# Designing a nanobody against an Enterococcus DUF2969 family protein

The target, a DUF2969 family protein from Enterococcus: MSKKNKDIEVRIEETNRTIKGTNYVINQLSIGKKLVGEVMTLGAKEHEAFLGDEDLGSYKSVDLAIEAILLQHNLHD

The starting nanobody, numbered sequentially along its chain: QLQLVESGGGLVQAGGSMRLSCAASRNIDDYSVGWHRQAPGKQRELVAKISGGSINYADSVKGRFTISRDNTKNTVYLQMNSLKVEDTAVYYCAAFTVGEGVLYWGQGTQVTVSS

Predicted structure:
């Protein structure tokens, strides 16, 4: 049986970005070779999720932010 | 690979109750597990999610649906009470953990609520 819900494999790569002298941890999400989104960690319980240019808001953990990006991608893709 | 199998769907009268099960092929203690639904011609929507100690519900089901987890059985449940015709949909189980990096889906179970 073919359904529209396929398992989605994401690659997550941690990097850093310095903005006005402050270093932020960034988790970048790729599906295949396409960068689809990122999570910017602003604090221990404050992680801002982005799907491309779309700001999805703040999440209490990186895992929740990543899941939010994947689910949003699945709806719009 | 992780397989998710939904069960418990069927036909039920409005106002009735039904419990769905999502059985995983292996341990999912560290996974975020959610129930999603899709009515014909509509976008899939999150219904309920359990992740560690956190539980979230869509506004449309709060107070009527309860998600729970039995880690000894690798199973997540959705108890649906006070069912309405607009709850009619295919219900899917999804699981994700960042350590593995794969969003898994089940094949779905049909819930039909008749008036």
């Amino acid at each position: 049986m073919s359904k529209k819900n396929k398992d989605i494999e994401v690659r997550i790569e941690e990097t850093n970005r310095t903005i006005k002298g402050t270093n932020y941890v960034i988790n970048q999400l790729s599906i295949g070779k396409k960068l689809v989104g990122e999570v910017m960690t602003l604090g221990a319980k404050e992680h801002e999720a982005f799907l491309g240019d779309e700001d999805l808001g703040s999440y209490k953990s990186v895992d929740l932010a990543i899941e939010a990006i994947l689910l949003q991608h699945n709806l719009h893709d | 690979q992780l397989q998710l199998v939904e069960s418990g769907g069927g036909l039920v009268q409005a106002g009735g109750s039904m419990r769905l099960s999502c059985a995983a092929s292996r341990n999912i203690d560290d996974y975020s597990v959610g129930w999603h639904r899709q009515a014909p011609g509509k976008q899939r929507e999150l219904v309920a999610k359990i992740s560690g100690g956190s539980i979230n519900y869509a506004d449309s089901v709060k107070g009527r649906f309860t998600i729970s987890r039995d880690n000894t059985k690798n199973t997540v449940y959705l108890q649906m009470n006070s069912l309405k015709v607009e709850d009619t949909a295919v219900y899917y189980c999804a699981a994700f953990t960042v350590g593995e990096g794969v969003l898994y889906w089940g094949q779905g179970t049909q819930v039909t609520v008749s008036s």

All structures and binding effects described here are computed predictions, untested by experiment.

## V98→A/G101→K

In the binder's CDR3 loop, V98 rests against target I12, D63 and I66, while G101 forms a backbone hydrogen bond with target V10. What happens when they become alanine and lysine?

The variant comes out behind the starting design in the prediction, with no reliable binding pose. Lost valine packing or an awkward lysine could be responsible. The starting design remains the parent sequence.

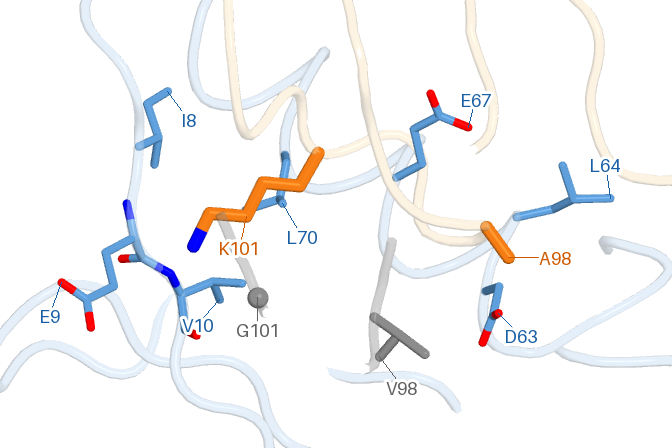
V98→A/G101→K laid onto the parent's pose, with old side chains gray, new ones orange and target residues, including V10 and D63, blue. In every panel, a dashed line is a polar contact in that particular model; the description keeps to bonds found in a majority of the models.

## T97→I/V98→I

CDR3's T97 has no steady target contact, whereas V98 touches target I12, D63 and I66. How does isoleucine at both positions fare?

It is predicted to bind more weakly, and its placement is uncertain. Adjacent bulky, branched side chains may strain the loop.

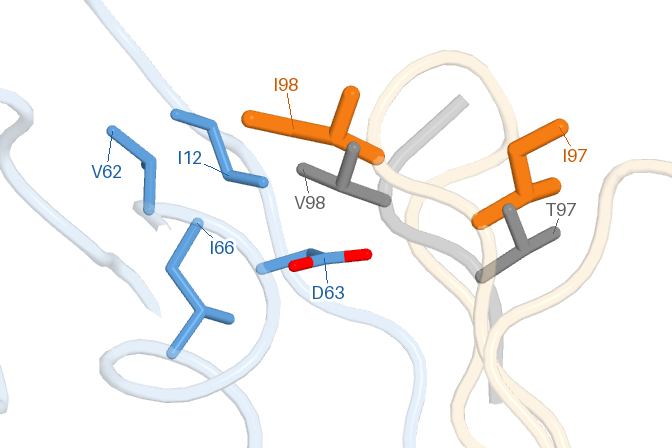
T97→I/V98→I near target I12, V62, D63 and I66.

## T97→S/G99→D

Neither T97 nor G99 in CDR3 touches the target consistently. What do serine and aspartate do here?

The variant is about level with the parent sequence in the prediction and is not kept. Neither new residue makes a lasting contact, which probably explains the tolerance.

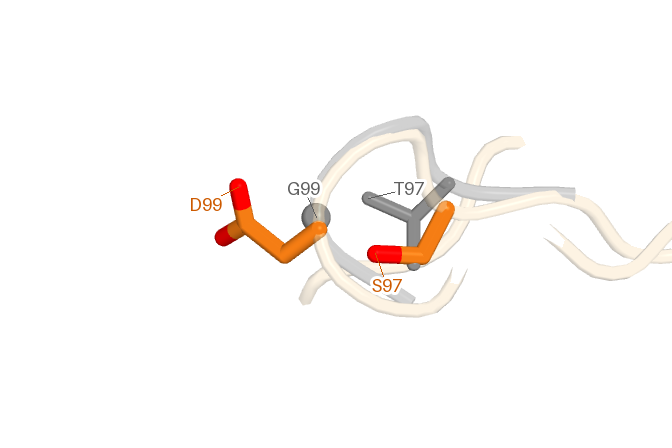
The binder's T97→S/G99→D, with no target residue close enough to draw.

## G101→L/V102→T

CDR3's G101 pairs with the backbone of target V10, and V102 lies against target E9. How does the loop take leucine and threonine?

Predicted binding weakens, and no dependable pose emerges. Either replacement might disturb the alignment of CDR3 with the target's strand.

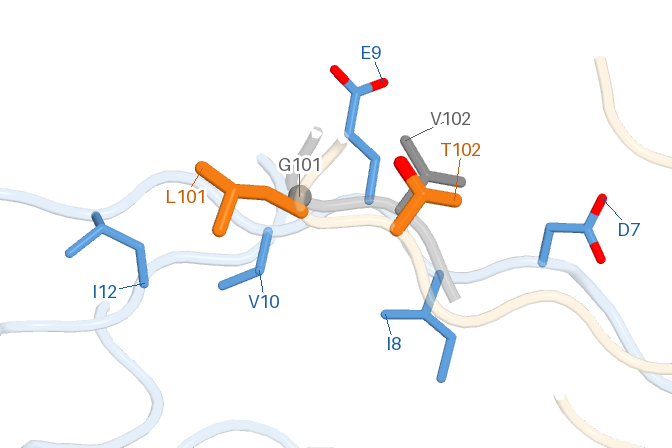
G101→L/V102→T beside target I8, E9, V10 and I12.

## S51→Y

S51, in the binder's CDR2, only grazes L64 on the target's helix. What follows when it becomes tyrosine?

The variant is predicted to bind far more tightly and becomes the parent sequence. Y51 lies against target D63 and L64 and hydrogen-bonds to D63. Its ring probably spans a gap that serine cannot, covering the leucine while bringing a hydroxyl to the aspartate. Elsewhere, binder R44 gains contact with target L75 and binder L103 with target L70, while binder V98 loses target I66.

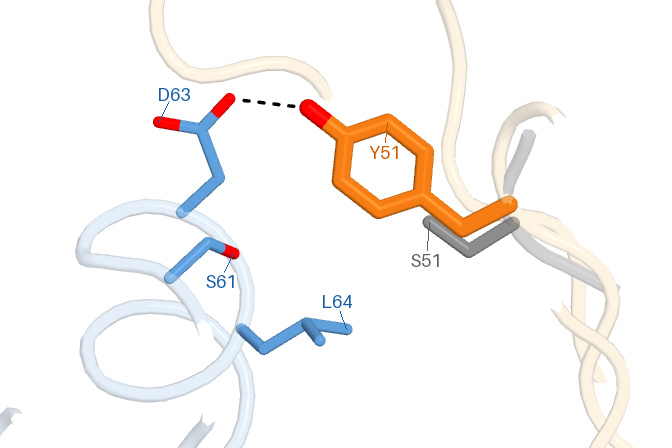
S51→Y with target S61, D63 and L64.

## V98→P/G101→R

In CDR3, V98 now touches target D63, and G101 retains its backbone bond to target V10. What if proline and arginine take their places?

The prediction puts this variant far behind, without a settled pose. Proline may bend the loop unfavorably, or charged arginine may suit the nonpolar surroundings of target V10 poorly.

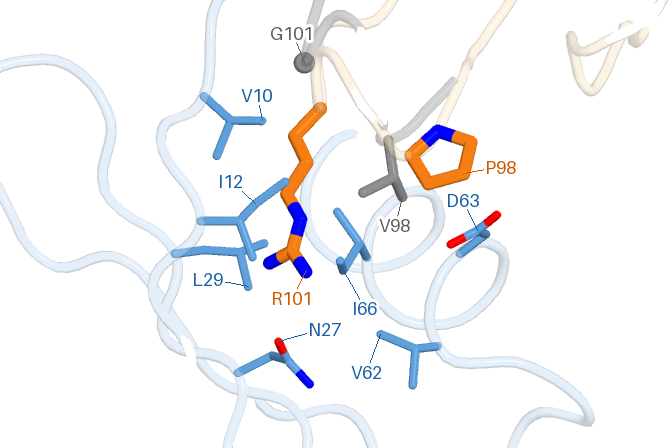
V98→P/G101→R laid onto the parent's pose near target V10, I12, D63 and I66.

## F96→A/Y104→K

CDR3's F96 nestles among target V10, I66, E67 and L70, while Y104 meets target D7. What comes of exchanging these rings for alanine and lysine?

Binding is predicted to be far weaker, and the nanobody cannot be placed reliably. Alanine probably leaves a hollow between the target's strand and helix, although losing the tyrosine may also matter.

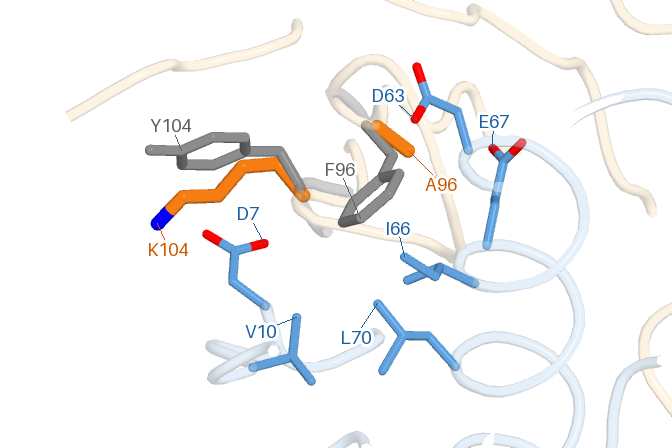
F96→A/Y104→K laid onto the parent's pose near target D7, V10, I66, E67 and L70.

## G101→L

Binder G101 holds target V10 through the backbone only. What does leucine do as the sole replacement?

It comes out behind in the prediction. L101 preserves the backbone bond and adds packing against target V10 and I12, so the contacts do not explain the setback.

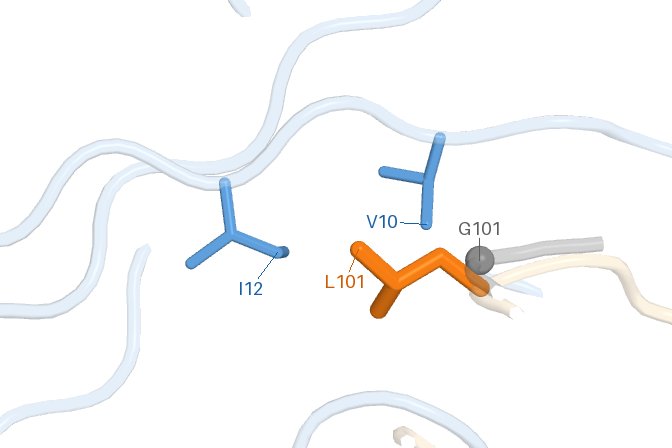
G101→L beside target V10 and I12.

## Y31→D/G101→L

Y31 in CDR1 has no steady target contact, and binder G101 bonds to the backbone of target V10. How does the same leucine fare alongside aspartate at position 31?

The pair comes out ahead in the prediction and joins Y51 in the parent sequence. L101 again keeps the backbone bond and covers the nonpolar target residues V10 and I12. Binder F96 gains contact with target D63, while binder R44 stops packing against target N5.

Since G101→L alone falls behind, Y31→D makes the difference in this setting. Yet D31 has no steady contact either, so its effect may be indirect, perhaps through loop shape or overall charge.

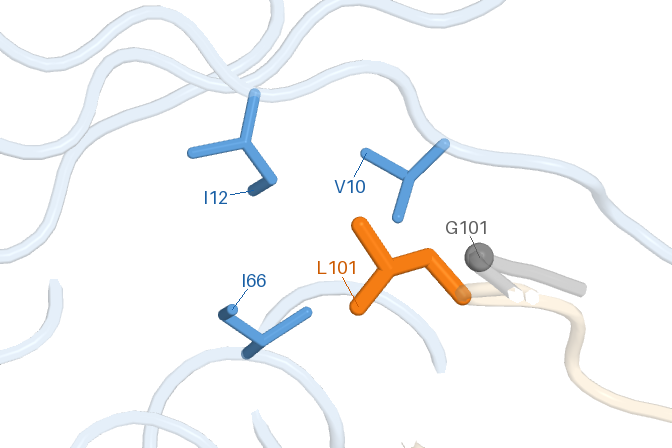
G101→L with target V10, I12 and I66.

## V98→E/L103→F

Binder V98 touches target D63. Further along CDR3, L103 bonds to the backbone of target I8 and leans on target L70 and L71. What happens with glutamate at 98 and phenylalanine at 103?

The variant is predicted to bind far more weakly and finds no convincing pose. Glutamate may repel target D63, and the ring may crowd the helix.

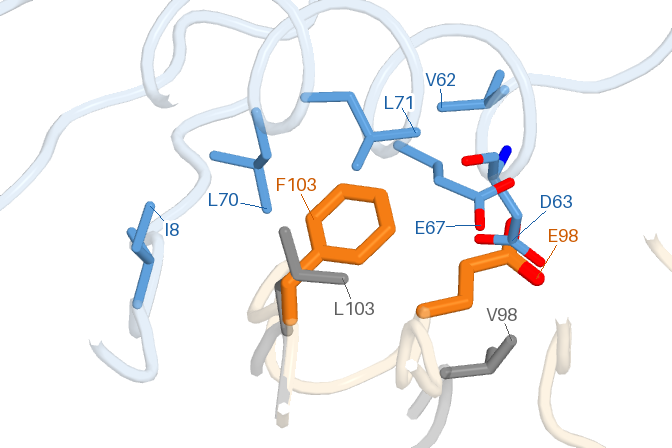
V98→E/L103→F laid onto the parent's pose near target I8, D63, L70 and L71.

## V98→L

What if binder V98, resting on target D63, is simply lengthened to leucine?

This variant falls behind in the prediction. L98 still touches target D63, but that aspartate loses its hydrogen bond from binder Y51 and its contact with binder F96. The longer side chain seems to unsettle its neighbors without adding anything itself.

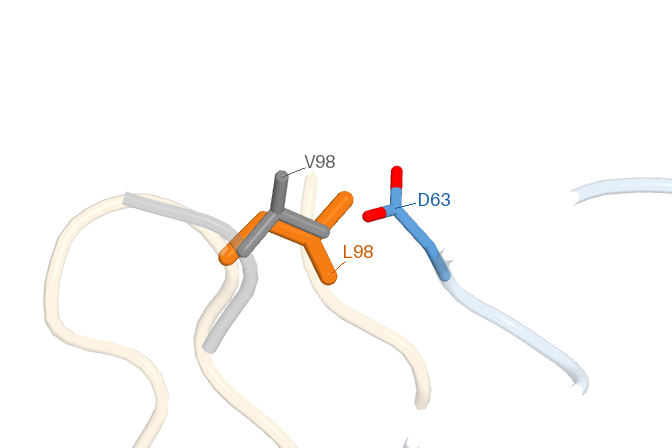
V98→L beside target D63.

## L101→K/L103→F

Both CDR3 leucines bond to the target's strand through their backbones, with L101 covering target V10 and I12, and L103 meeting target L70 and L71. How do lysine and phenylalanine compare?

They come out far behind in the prediction, leaving the pose unresolved. A charge on a nonpolar patch and a rigid ring against the helix are both plausible causes.

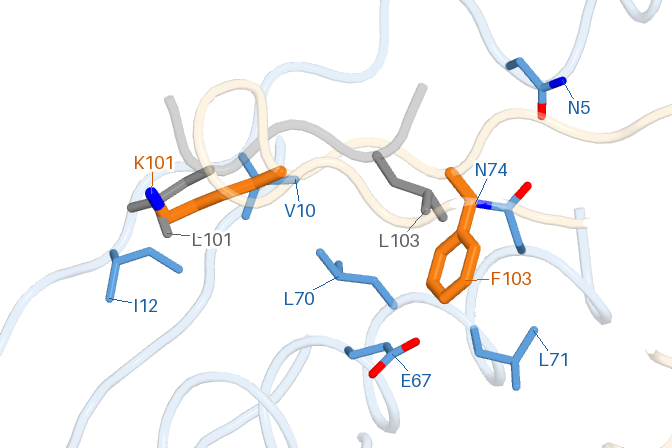
L101→K/L103→F near target V10, I12, L70 and L71.

## L103→V

Binder L103 links the backbone of target I8 to the helix residues L70 and L71. What does valine do in its place?

Predicted binding becomes far weaker, with no trustworthy pose. Valine is also nonpolar, but it is probably too short to reach the helix while its backbone stays paired with the strand.

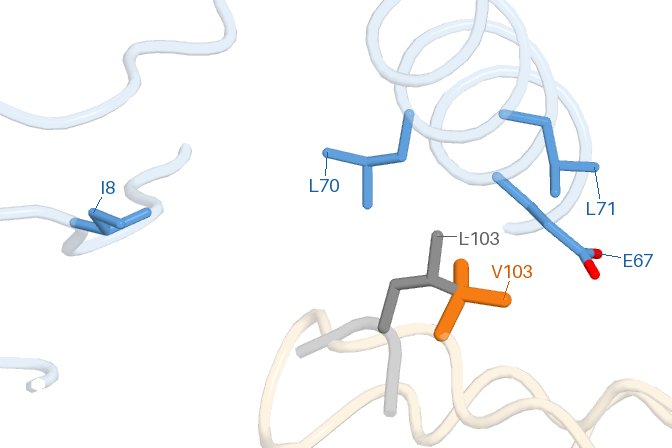
L103→V with target I8, E67, L70 and L71.

## L101→I

Binder L101 lies over target V10 and I12 and bonds to the V10 backbone. How does its isomer, isoleucine, fare?

The variant lands far behind in the prediction and has no well-defined pose. With size unchanged, shape is the likely cause: isoleucine branches next to the backbone, where it may interfere with strand pairing.

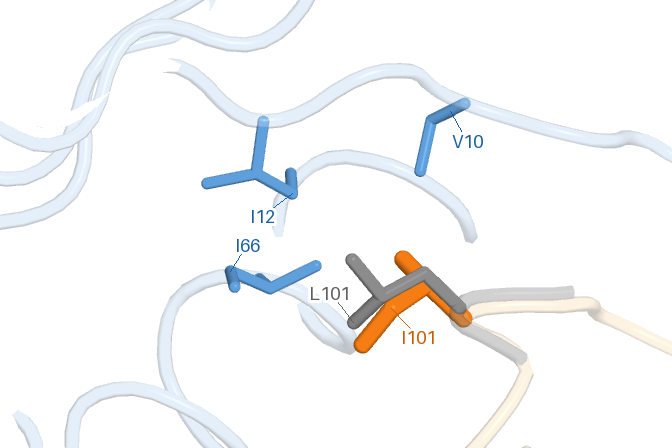
L101→I beside target V10, I12 and I66.

## F96→Y/L103→G

In CDR3, F96 contacts target D63, I66, E67 and L70, while L103 engages target I8, L70 and L71. What results from tyrosine at 96 and glycine at 103?

The pair is predicted to bind far more weakly, and its position on the target is unclear. Glycine removes the leucine's side chain, and tyrosine may bury a hydroxyl without a partner. Their effects cannot be separated here.

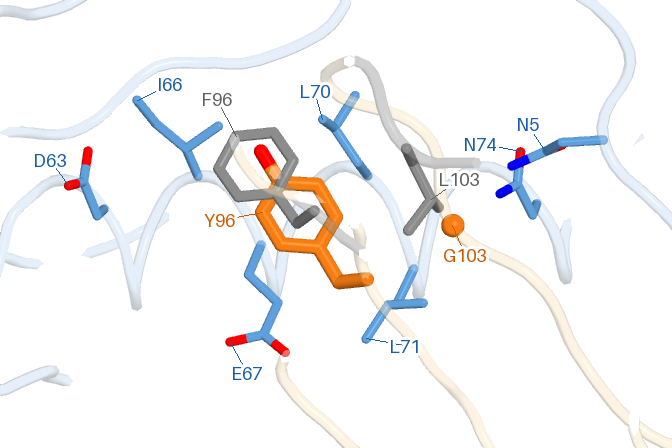
F96→Y/L103→G near target D63, I66, E67, L70 and L71.

## L101→F

What happens when binder L101, which covers target V10 and I12, becomes phenylalanine?

The variant comes out behind in the prediction. F101 keeps the leucine's packing and backbone bond and also reaches target I66, but binder F96 loses target D63. The new ring may compete with F96 for room, so an added contact need not be a gain.

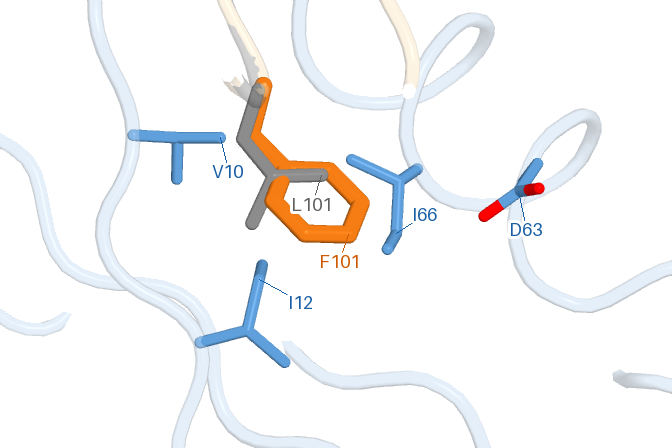
L101→F with target V10, I12, D63 and I66.

## L103→W

Binder L103 sits against target L70 and L71 while bonding to the backbone of target I8. How does the site respond to tryptophan?

Binding is predicted to be far weaker, and the pose shifts. W103 touches target E67, L70 and L71 and hydrogen-bonds to the E67 backbone, but the bond to I8 is gone. Binder R44 loses its hydrogen bond to target N5, and binder F96 and V98 both leave target D63. The large ring appears to fit only by displacing the nanobody.

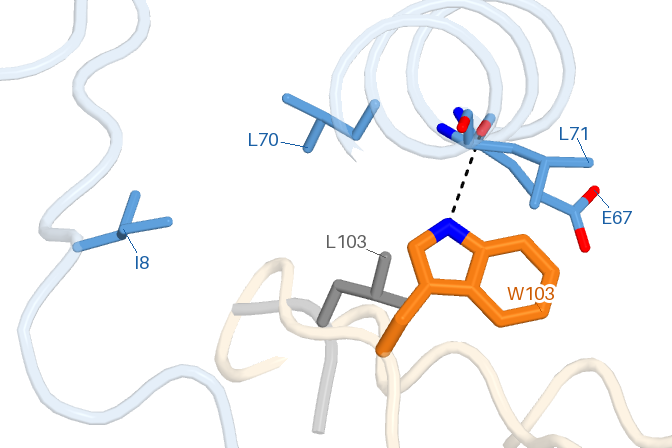
L103→W beside target I8, E67, L70 and L71.

## F96→T/L101→K

Binder F96 presses on target D63, I66, E67 and L70, and binder L101 on target V10 and I12. What do threonine and lysine bring?

The prediction places the variant far behind, with no reliable arrangement of the complex. Both replacements put polar groups against largely nonpolar surfaces, and either could account for the loss.

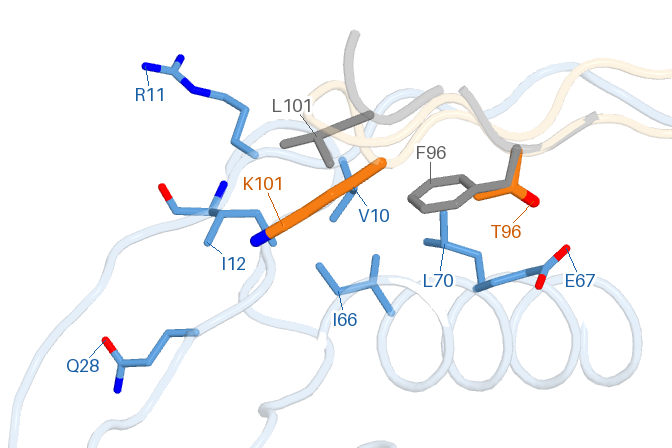
F96→T/L101→K laid onto the parent's pose near target V10, I12, I66 and L70.

## S32→M/F96→L

S32 in CDR1 hydrogen-bonds to target E67, which binder F96 also touches along with target D63, I66 and L70. What if they become methionine and leucine?

This variant is predicted to bind far more weakly, and its pose stays uncertain. Methionine lacks serine's hydroxyl, and leucine may fill the ring's space poorly, but neither is tested alone.

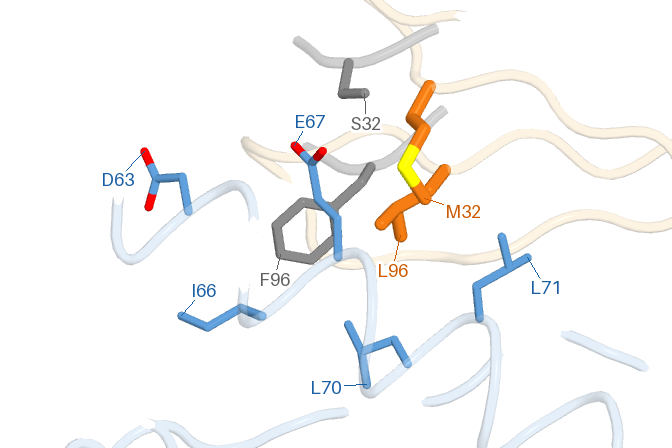
S32→M/F96→L near target D63, I66, E67 and L70.

## The design carrying Y31→D/S51→Y/G101→L

The best design overall carries these three replacements. It comes out far ahead of the start in the prediction, with a confidently modeled interface.

Its sequence: QLQLVESGGGLVQAGGSMRLSCAASRNIDDDSVGWHRQAPGKQRELVAKIYGGSINYADSVKGRFTISRDNTKNTVYLQMNSLKVEDTAVYYCAAFTVGELVLYWGQGTQVTVSS

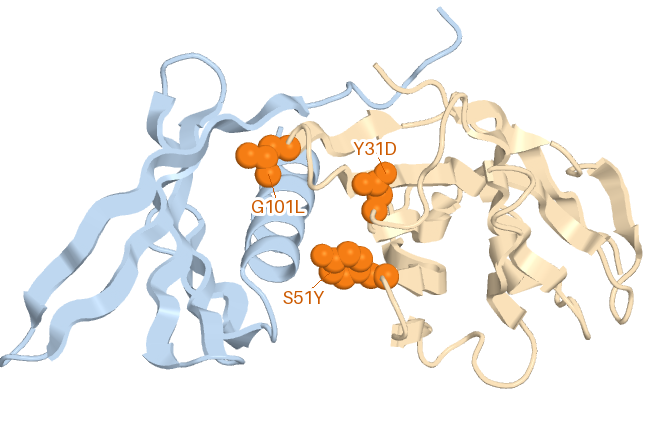
The whole final complex, with the target pale blue, the binder pale orange and the side chains of Y31→D/S51→Y/G101→L as orange spheres.

## What this target wants from a binder

The predictions favor a CDR3 that pairs with the target's strand while packing against its helix. Binder positions 101 and 103 supply backbone bonds to target V10 and I8. Leucine is preferred at 103, where valine and tryptophan each cost a great deal. At 101, leucine does better than isoleucine or phenylalanine, but comes out ahead of the glycine parent only when accompanied by D31.

Along the helix, the clearest predicted gain is tyrosine at binder position 51, reaching target D63 and L64. Compact valine is favored over leucine at 98. Phenylalanine appears worth keeping at 96, though it is only ever replaced alongside another residue.

The favored model also keeps polar partners for target E67: a hydrogen bond from binder S32 and a salt bridge from binder K49. In the framework, H36 and W105 meet target L71, and R44 bonds to target N5 and N74. Alternatives to K49 and these framework residues are untested.

The predictions discourage resizing L103, enlarging V98 and branching next to the backbone at 101. More tentatively, because the evidence comes from paired replacements, they also discourage charged side chains at binder positions 98 and 101.